Q: How does an antibody grip a largely helical surface where exposed aromatic and aliphatic side chains lie among charged ones? It has to cover the greasy groups without stranding the charges. The target is a Nif11 domain-containing protein from Chlorobiaceae, and the binder is an antibody Fv.

Target sequence: MSQDSAKLFLAQMKQDKELSDKIHNAATKEDRWTIIRQEGFDFTREELDHATVTELNHFERWNWEAKLLADWL

Starting Fv: VH: EVQLVQSGAEVKKPGESLKISCKGSGYTSTNFVDGWVRQMPGKGLEWMGIIDSGNSNTRYSPSFQGQVTISADKSITTAYLQWSSLKASDTAMYYCARETEVGDLYNFALWGQGTLVTVSS VL: DIVMTQTPLSSPVTLGQPASISCRSSQSLLLINIVTGLSWLQQRPGQPPRLLIYEVSNRFSGVPDRFSGSGAGTDFTLKISRVEAEDVGVYYCMQDWQFPPTFGGGTKVEIK

In silico complex, binder last:
């Protein structure tokens, strides 16, 4: 698990529509974590929360990433 | 040093169109997040909407949805606020606020000097 | 929308004396392991808003240390330890945690 892995995940979510669609379309929180780990990311919820604050601007955070992170994981 | 410079004061009649601007200088990045804030005479601050210049996505506060259009030209680090048909109730000071990184966090730390729009017969 | 309520509406103060401004949000602005999106702005007469404090308690660059912020959850405070003539103006709290950002109604600080 690492803070850097959480940052890389957010960076890839911004630019990789296929990954974003997989996460968005998953049915459960467990399924989303499974996808995240299958894609090679390894981080805790706390590490993700910290990365959200440092790596996303307000627009990104308000639109999809903050809602995804708050509600889906 | 990064600064925001807004276009000059406007005196308009009801029904006229208007586009005001907010230009950043000293910026090292072409992508920016810019918001517009209204201050009616003697009143507080109201957030109108926001734009991400990188993808041109906009969001409007509910009371401003359909009332104005926010746009950006990232090649000159400029955001715009425009009306197709002004009303007397649009008389106000309009500020742009632009996001910047402060420490490790994003904040609306940059504010333009304001553009006074007066709409009267 | 998150409602921000400021008190007092007006704070006349003698030069060199402290001032204290309260802001209350309609929802908690604190999440587990997330820094709170609560800022304080100063608007001097005839001037644009200026960022004073970000994330509850951090002074923005160039802001004198007589300004301090505190609070948690839904209750936040801006303090000016010794009011100077240049501190006259209207002070706003602002939340940027949820779109749209919303402002308190403002507190006018003036010299009596």
């Amino acid at each position: 698990m690492s803070q850097d892995s959480a940052k890389l995940f957010l960076a890839q979510m911004k630019q990789d529509k296929e990954l974003s669609d997989k996460i968005h379309n998953a049915a459960t929180k467990e399924d989303r974590w499974t996808i995240i780990r299958q894609e090679g990311f390894d981080f805790t919820r706390e590490e993700l929360d910290h990365a959200t604050v440092t790596e996303l601007n307000h627009f990104e955070r308000w639109n999809w990433e903050a809602k995804l992170l708050a509600d889906w994981l | 040093e990064v600064q925001l410079v807004q276009s000059g004061a406007e005196v308009k009649k009801p029904g006229e169109s208007l586009k005001i601007s907010c230009k950043g200088s000293g910026y090292t990045s072409t992508n920016f997040v810019d918001g517009w804030v209204r201050q009616m005479p003697g009143k507080g601050l109201e957030w109108m909407g926001i734009i991400d210049s990188g993808n041109s996505n906009t969001r409007y506060s509910p009371s401003f949805q359909g009332q104005v259009t926010i746009s950006a030209d990232k090649s000159i680090t400029t955001a715009y606020l425009q009306w197709s048909s002004l009303k007397a109730s649009d008389t106000a000071m309009y500020y742009c606020a632009r996001e910047t990184e402060v420490g490790d966090l994003y904040n609306f730390a940059l504010w333009g000097q304001g553009t006074l729009v007066t709409v009267s017969s | 929308d998150i409602v921000m309520t400021q008190t007092p509406l007006s704070s006349p103060v003698t030069l060199g004396q402290p001032a204290s401004i309260s802001c209350r949000s309609s929802q908690s602005l604190l999440l587990i392991n997330i820094v709170t999106g609560l800022s304080w702005l100063q608007q001097r007469p005839g001037q644009p808003p200026r960022l004073l404090i970000y994330e509850v308690s951090n002074r923005f660059s160039g802001v004198p240390d007589r300004f301090s912020g505190s609070g948690a959850g839904t209750d936040f405070t801006l303090k000016i330890s010794r009011v100077e003539a240049e501190d006259v103006g209207v002070y706003y709290c602002m939340q940027d945690w949820q779109f749209p950002p919303t402002f308190g109604g403002g507190t006018k600080v003036e010299i009596k």

A: We can compare mutants one by one with the current lead, initially that Fv. All structures and effects on binding here are model predictions, with no assay behind them. Residues are numbered sequentially along each chain, not by an antibody scheme.

Q: Heavy-chain Ile51 grazes target Phe59, and light-chain Gln98 grazes target Trp62. Does heavy-chain I51D with light-chain Q98V hurt binding?

A: No, predicted binding is essentially unchanged, and the lead stays. Asp51 has no steady target contact, while Val98 still grazes Trp62. Both positions seem peripheral.

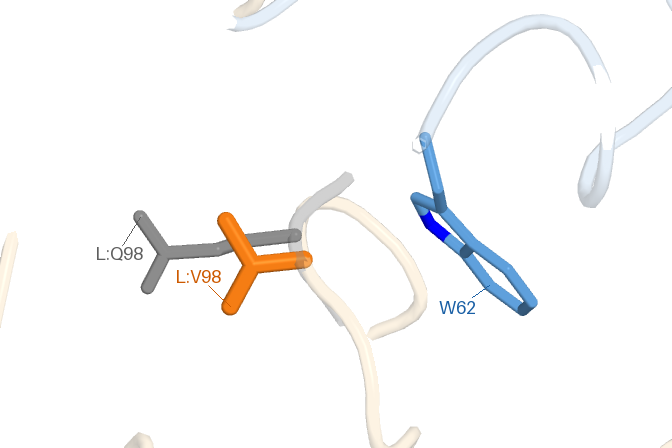
Light-chain Q98V beside target Trp62, with the old side chain gray, the new one orange and the target blue. Throughout, dashed lines are the polar contacts of just the one model drawn; only those that persist from model to model count as bonds in the text.

Q: Heavy-chain Asn57 rests against target Phe59, and light-chain Trp97 hydrogen-bonds through its backbone to target Trp62. Should heavy-chain N57A with light-chain W97V be avoided?

A: Not necessarily; the pair is predicted to be neutral, though it is not carried forward. Ala57 and Val97 preserve those contacts, which may explain the tolerance, although heavy-chain Glu99 stops packing against target His58.

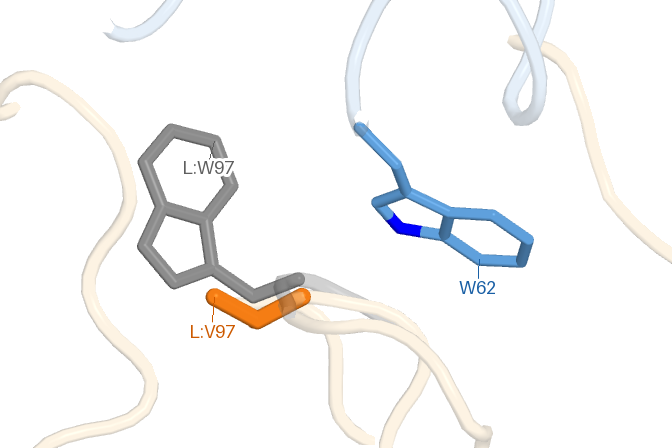
Light-chain W97V beside target Trp62.

Q: Heavy-chain Glu101 has no steady target contact, and light-chain Ile34 touches target Asp49. Is the binder improved by heavy-chain E101R with light-chain I34K?

A: It appears so in the model, and this becomes the current lead. Arg101 hydrogen-bonds to the backbone of target Thr54, while Lys34 finds no steady partner here. Light-chain Asn33 now meets target His50, and the light-chain Trp97 backbone bonds to target Arg61. Replacing an acid with a long hydrogen-bond donor plausibly suits this acidic surface, but the two substitutions are judged together.

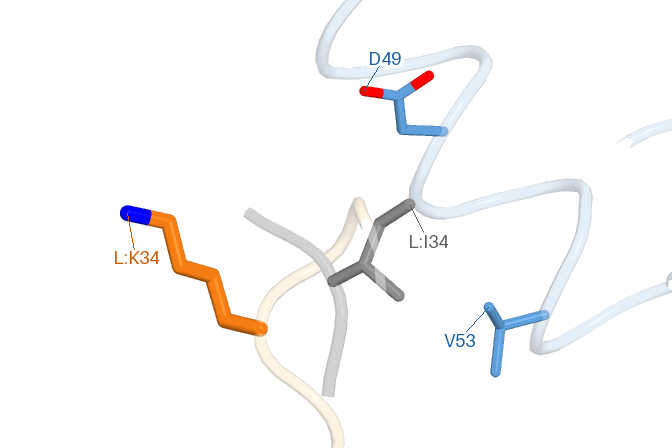
Light-chain I34K with target Asp49 and Val53.

Q: In this lead, heavy-chain Arg59 lies against target Phe59. Does heavy-chain R59Y hurt binding?

A: Yes, it hurts predicted binding, so arginine stays. Tyrosine also lies against Phe59, so the contacts don't explain the drop. Losing a positive charge near an acidic target may matter.

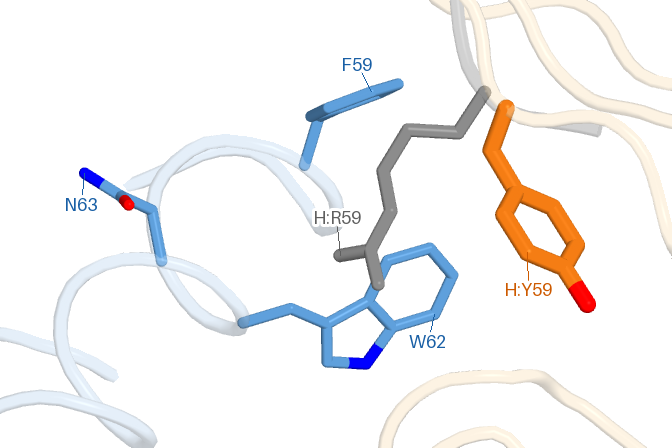
Heavy-chain R59Y with target Phe59, Trp62 and Asn63.

Q: Light-chain Ile32 touches target Asp49, while light-chain Gly37 makes no lasting contact. Should I32F with G37L be avoided?

A: No, the pair boosts predicted binding and joins the current lead. Phe32 keeps Asp49 and also reaches target Glu65, Leu68 and Leu69, while Leu37 only brushes target Arg61. Light-chain Leu31 gains Glu65, and light-chain Lys34 takes over from Asn33 against target His50. A ring covering two exposed leucines is the likeliest benefit, though neither substitution is tested alone.

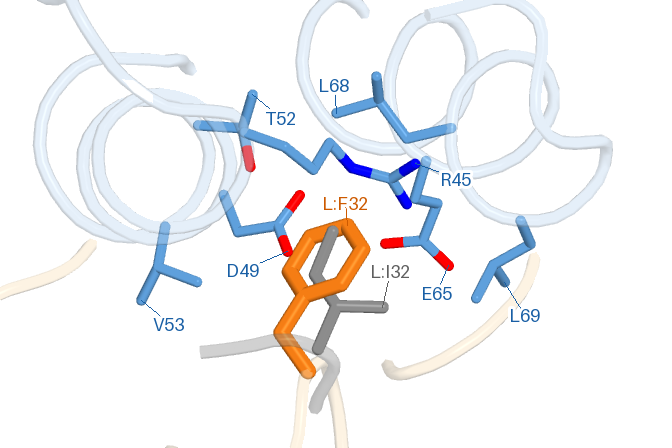
Light-chain I32F with target Asp49, Glu65, Leu68, Leu69 and their neighbors.

Q: Light-chain Lys34 now touches target His50 and forms a salt bridge with target Glu46. Is the binder improved by K34I, which restores the starting residue?

A: It appears so: computed binding improves, making this the current lead. Ile34 nestles against target Asp49, His50 and Val53. With its present neighbors, a branched hydrophobic side chain probably gains more from packing than a flexible lysine does from a salt bridge that must compete with water.

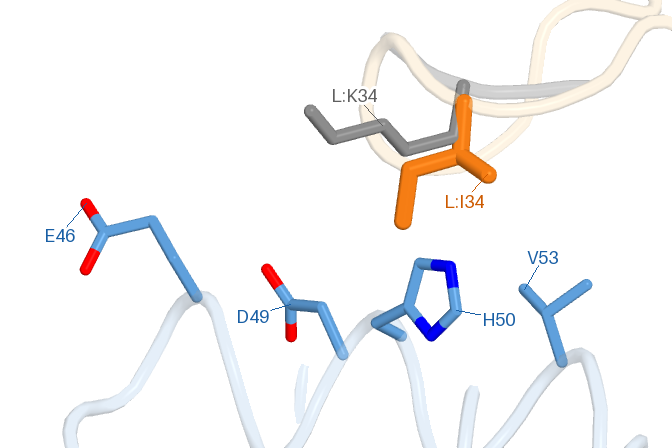
Light-chain K34I with target Glu46, Asp49, His50 and Val53.

Q: Heavy-chain Asn57 still contacts target Phe59, and light-chain Leu37 brushes target Arg61. Does heavy-chain N57Y with light-chain L37Y hurt binding?

A: Yes, predicted binding falls sharply, and neither is kept. Tyr57 retains Phe59, and Tyr37 both packs against and hydrogen-bonds to Arg61. Despite further gains elsewhere, light-chain Phe32 loses target Glu65 and Leu68, and light-chain Asp96 loses its salt bridge to Arg61. The added bulk may displace better interactions, though either tyrosine could be responsible.

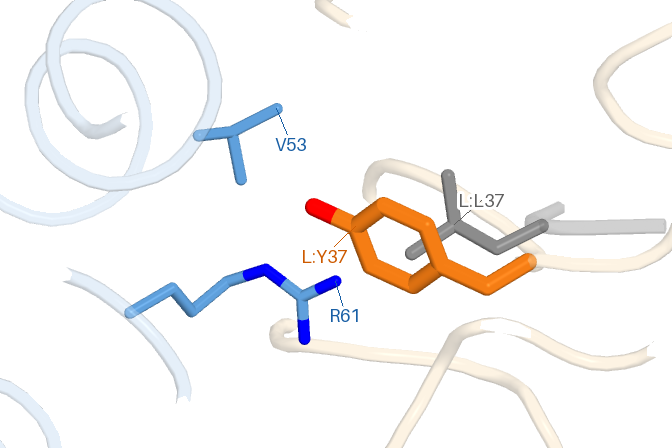
Light-chain L37Y with target Val53 and Arg61.

Q: Light-chain Trp97 now leans on target Leu69, while its backbone bonds to target Arg61 and Trp62. Should W97G be avoided?

A: Yes, modelled binding drops, so tryptophan stays. Of those contacts, glycine keeps only the Arg61 bond, and the light-chain Asp96 salt bridge goes too. Removing the ring probably uncovers Leu69 and loosens the loop.

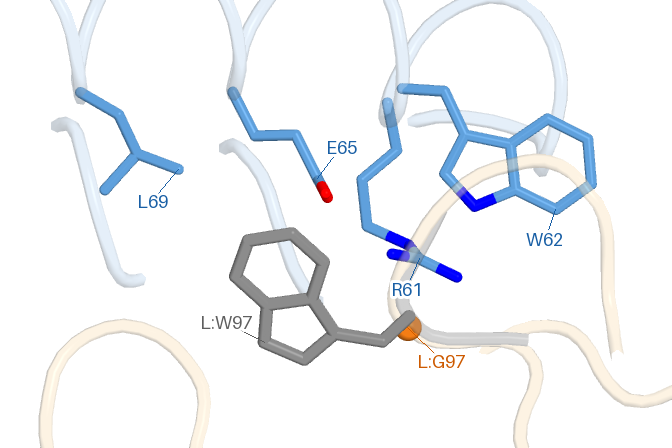
Light-chain W97G with target Arg61, Trp62, Glu65 and Leu69.

Q: Light-chain Phe32 spans target Asp49, Thr52, Glu65, Leu68 and Leu69, and light-chain Leu37 skims target Arg61. Is the binder improved by F32L with L37I?

A: It appears not; predicted binding worsens, and the lead stands. Ile37 still skims Arg61, but Leu32 misses Glu65 and Leu69, and the light-chain Asp96 salt bridge is lost. Leucine may be too small for this patch, although a cost from Ile37 cannot be excluded.

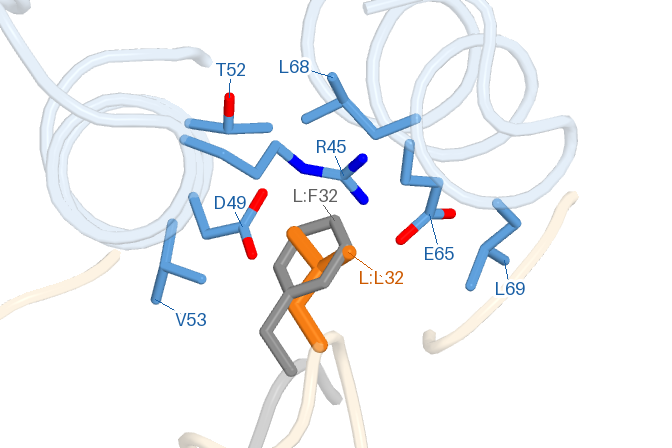
Light-chain F32L with target Asp49, Thr52, Glu65, Leu68, Leu69 and their neighbors.

Q: Heavy-chain Tyr106 covers target Leu56 and Asn57, and light-chain Pro101 sits against target Trp62. Does heavy-chain Y106F with light-chain P101D hurt binding?

A: Yes, binding is predicted to weaken, so both are left behind. The new residues keep the same partners, but the light-chain Asp96 salt bridge disappears. Trading rigid proline for a charge beside tryptophan could be costly, as could losing the tyrosine hydroxyl; the contacts don't settle which.

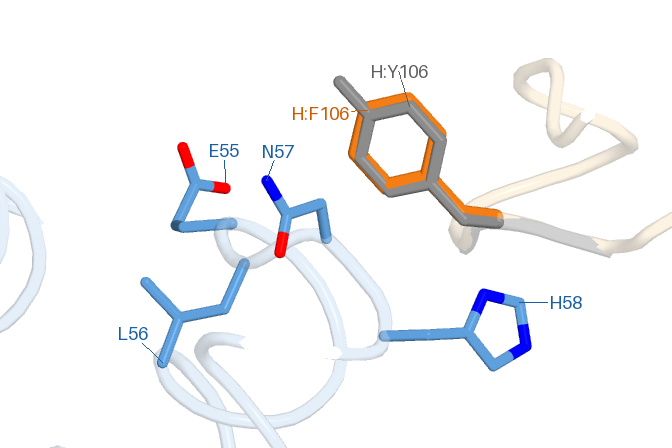
Heavy-chain Y106F with target Glu55, Leu56, Asn57 and His58.

Q: With light-chain Trp97 touching target Leu69 as well as bonding to target Arg61 and Trp62, should W97V on its own be avoided?

A: Yes, expected binding drops, and the lead is unchanged. Valine preserves both backbone bonds but misses Leu69, and the light-chain Asp96 salt bridge breaks. In the starting Fv, tryptophan has no Leu69 contact to lose, which may explain why the earlier pair containing W97V comes out neutral.

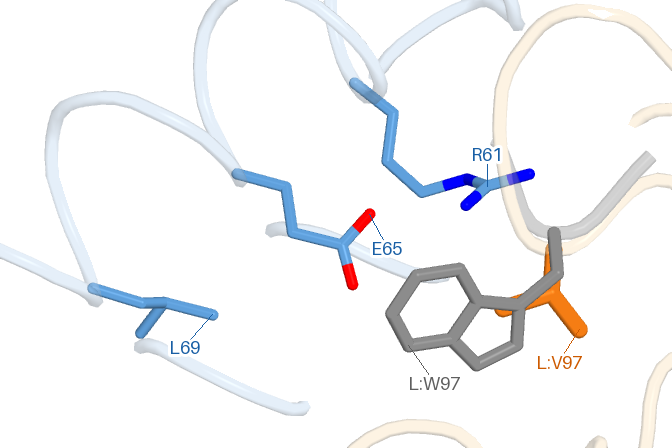
Light-chain W97V with target Arg61, Glu65 and Leu69.

Q: Light-chain Phe32 bridges target Asp49, Thr52, Glu65 and the two leucines, while light-chain Val35 touches target Val53. Is the binder improved by F32Y with V35I?

A: It appears not; computed binding is far worse, and neither is adopted. Ile35 keeps Val53. Tyr32 touches target Asp49, Val53 and Leu69 and hydrogen-bonds to Glu65, but gives up Thr52 and Leu68. The light-chain Asp96 salt bridge also goes, along with the bond from heavy-chain Asp52 to target Asn57. The hydroxyl may pull the ring out of place, though the larger Ile35 could contribute.

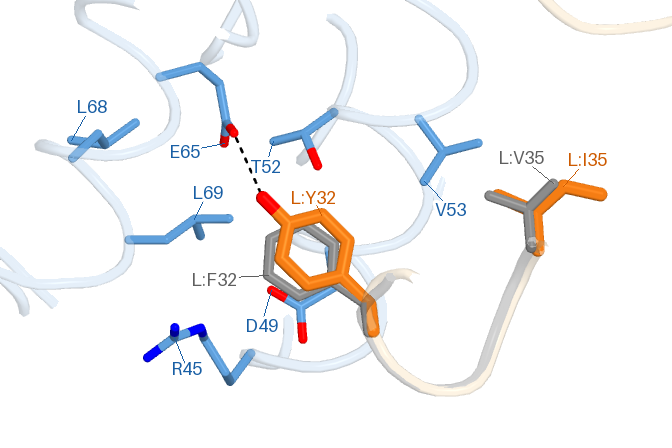
Light-chain F32Y and V35I with target Asp49, Val53, Glu65, Leu68, Leu69 and their neighbors.

Q: Heavy-chain Arg59 meets target Phe59, and heavy-chain Tyr106 lies over target Leu56 and Asn57. Does R59Y with Y106E hurt binding?

A: Yes, it hurts in the model, so the lead holds. Tyr59 adds target Trp62, but Glu106 only grazes target Leu56, Asn57 and His58, and the light-chain Asp96 salt bridge is absent. Glutamate probably covers this loop poorly, but R59Y is unfavorable alone, so the share due to Y106E is uncertain.

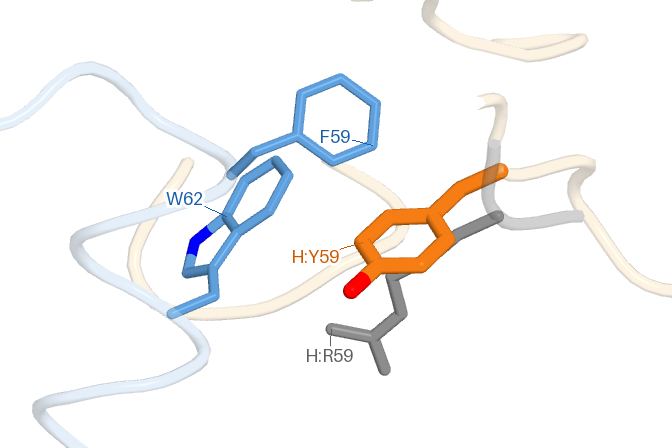
Heavy-chain R59Y with target Phe59 and Trp62.

Q: Heavy-chain Glu99 touches target Asn57 and hydrogen-bonds to both the backbone and side chain of target His58. Light-chain Trp97 engages target Arg61, Trp62 and Leu69. Should heavy-chain E99D with light-chain W97L be avoided?

A: Yes, predicted binding drops, and the pair is set aside. Their hydrogen bonds survive and Asp99 packs against His58, but their Asn57 and Leu69 contacts vanish, as do the heavy-chain Asp52 hydrogen bond and light-chain Asp96 salt bridge. Shorter reach at either position could explain it.

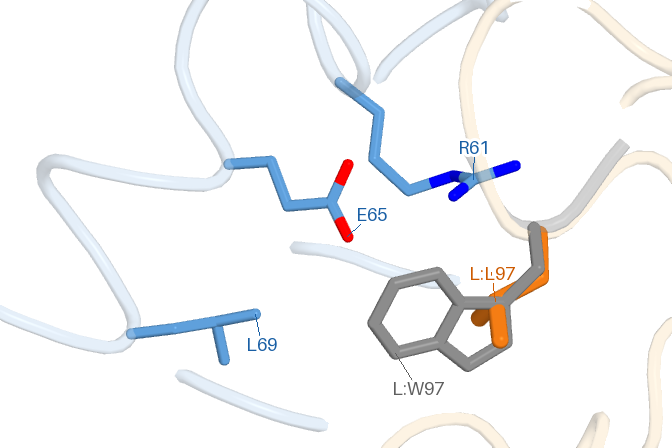
Light-chain W97L with target Arg61, Glu65 and Leu69.

Q: Light-chain Leu31 sits against target Val53 and Glu65. Is the binder improved by L31H?

A: It appears not; modelled binding worsens greatly, so leucine stays. Histidine adds a hydrogen bond to Glu65 but loses Val53. In the light chain, Phe32 also loses target Thr52, Trp97 loses target Leu69, and Asp96 loses its salt bridge. A polar ring here seems to disturb the surrounding packing.

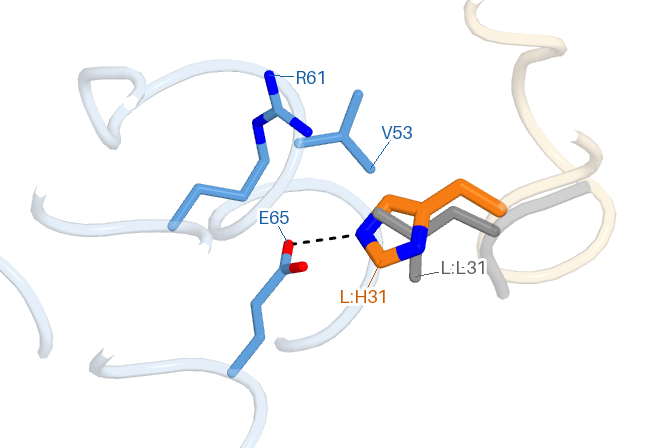
Light-chain L31H with target Val53, Arg61 and Glu65.

Q: Which design ranks best overall?

A: The lead carrying heavy-chain E101R and light-chain I32F and G37L, with light-chain Ile34 as at the start. It is predicted to bind far better than the starting Fv, and its interface is modelled with confidence.

Final Fv: VH: EVQLVQSGAEVKKPGESLKISCKGSGYTSTNFVDGWVRQMPGKGLEWMGIIDSGNSNTRYSPSFQGQVTISADKSITTAYLQWSSLKASDTAMYYCARETRVGDLYNFALWGQGTLVTVSS VL: DIVMTQTPLSSPVTLGQPASISCRSSQSLLLFNIVTLLSWLQQRPGQPPRLLIYEVSNRFSGVPDRFSGSGAGTDFTLKISRVEAEDVGVYYCMQDWQFPPTFGGGTKVEIK

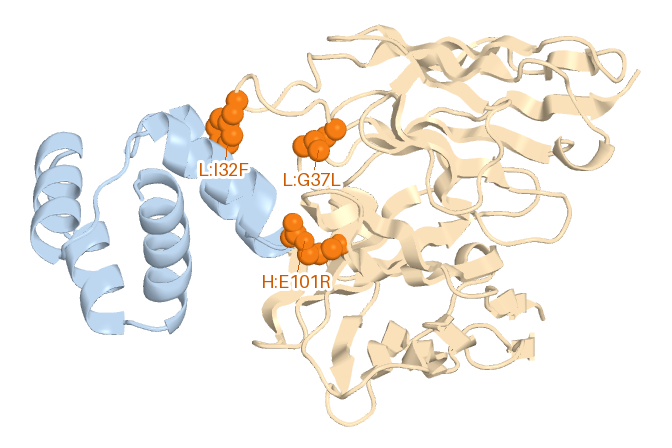
The final complex, with the target pale blue, the binder pale orange and side chains that differ from the start as orange spheres.

Q: What does this target want from a binder?

A: The predictions favor a hydrophobic first light-chain loop: Leu31, Ile34 and Val35 around target Val53, and Phe32 reaching target Leu68 and Leu69. Light-chain Leu37 accompanies them, with its own contribution unresolved. In that setting, light-chain position 97 does best with tryptophan, whose ring reaches Leu69 while its backbone bonds to target Arg61 and Trp62. The neighboring Asp96 salt bridge to Arg61 is missing from every weaker mutant of the final lead, so it may signal a good fit without explaining any one loss.

On the heavy chain, the favored design has arginines at 59 and 101, Glu99 bonding to target His58, and Tyr106 over target Leu56 and Asn57.

The predictions argue against tyrosine at heavy-chain 59, histidine at light-chain 31 and smaller residues at light-chain 97. Paired substitutions also cast doubt on leucine or tyrosine at light-chain 32 and tyrosine at light-chain 37. On this surface, an extra hydrogen bond is not expected to repay lost hydrophobic packing.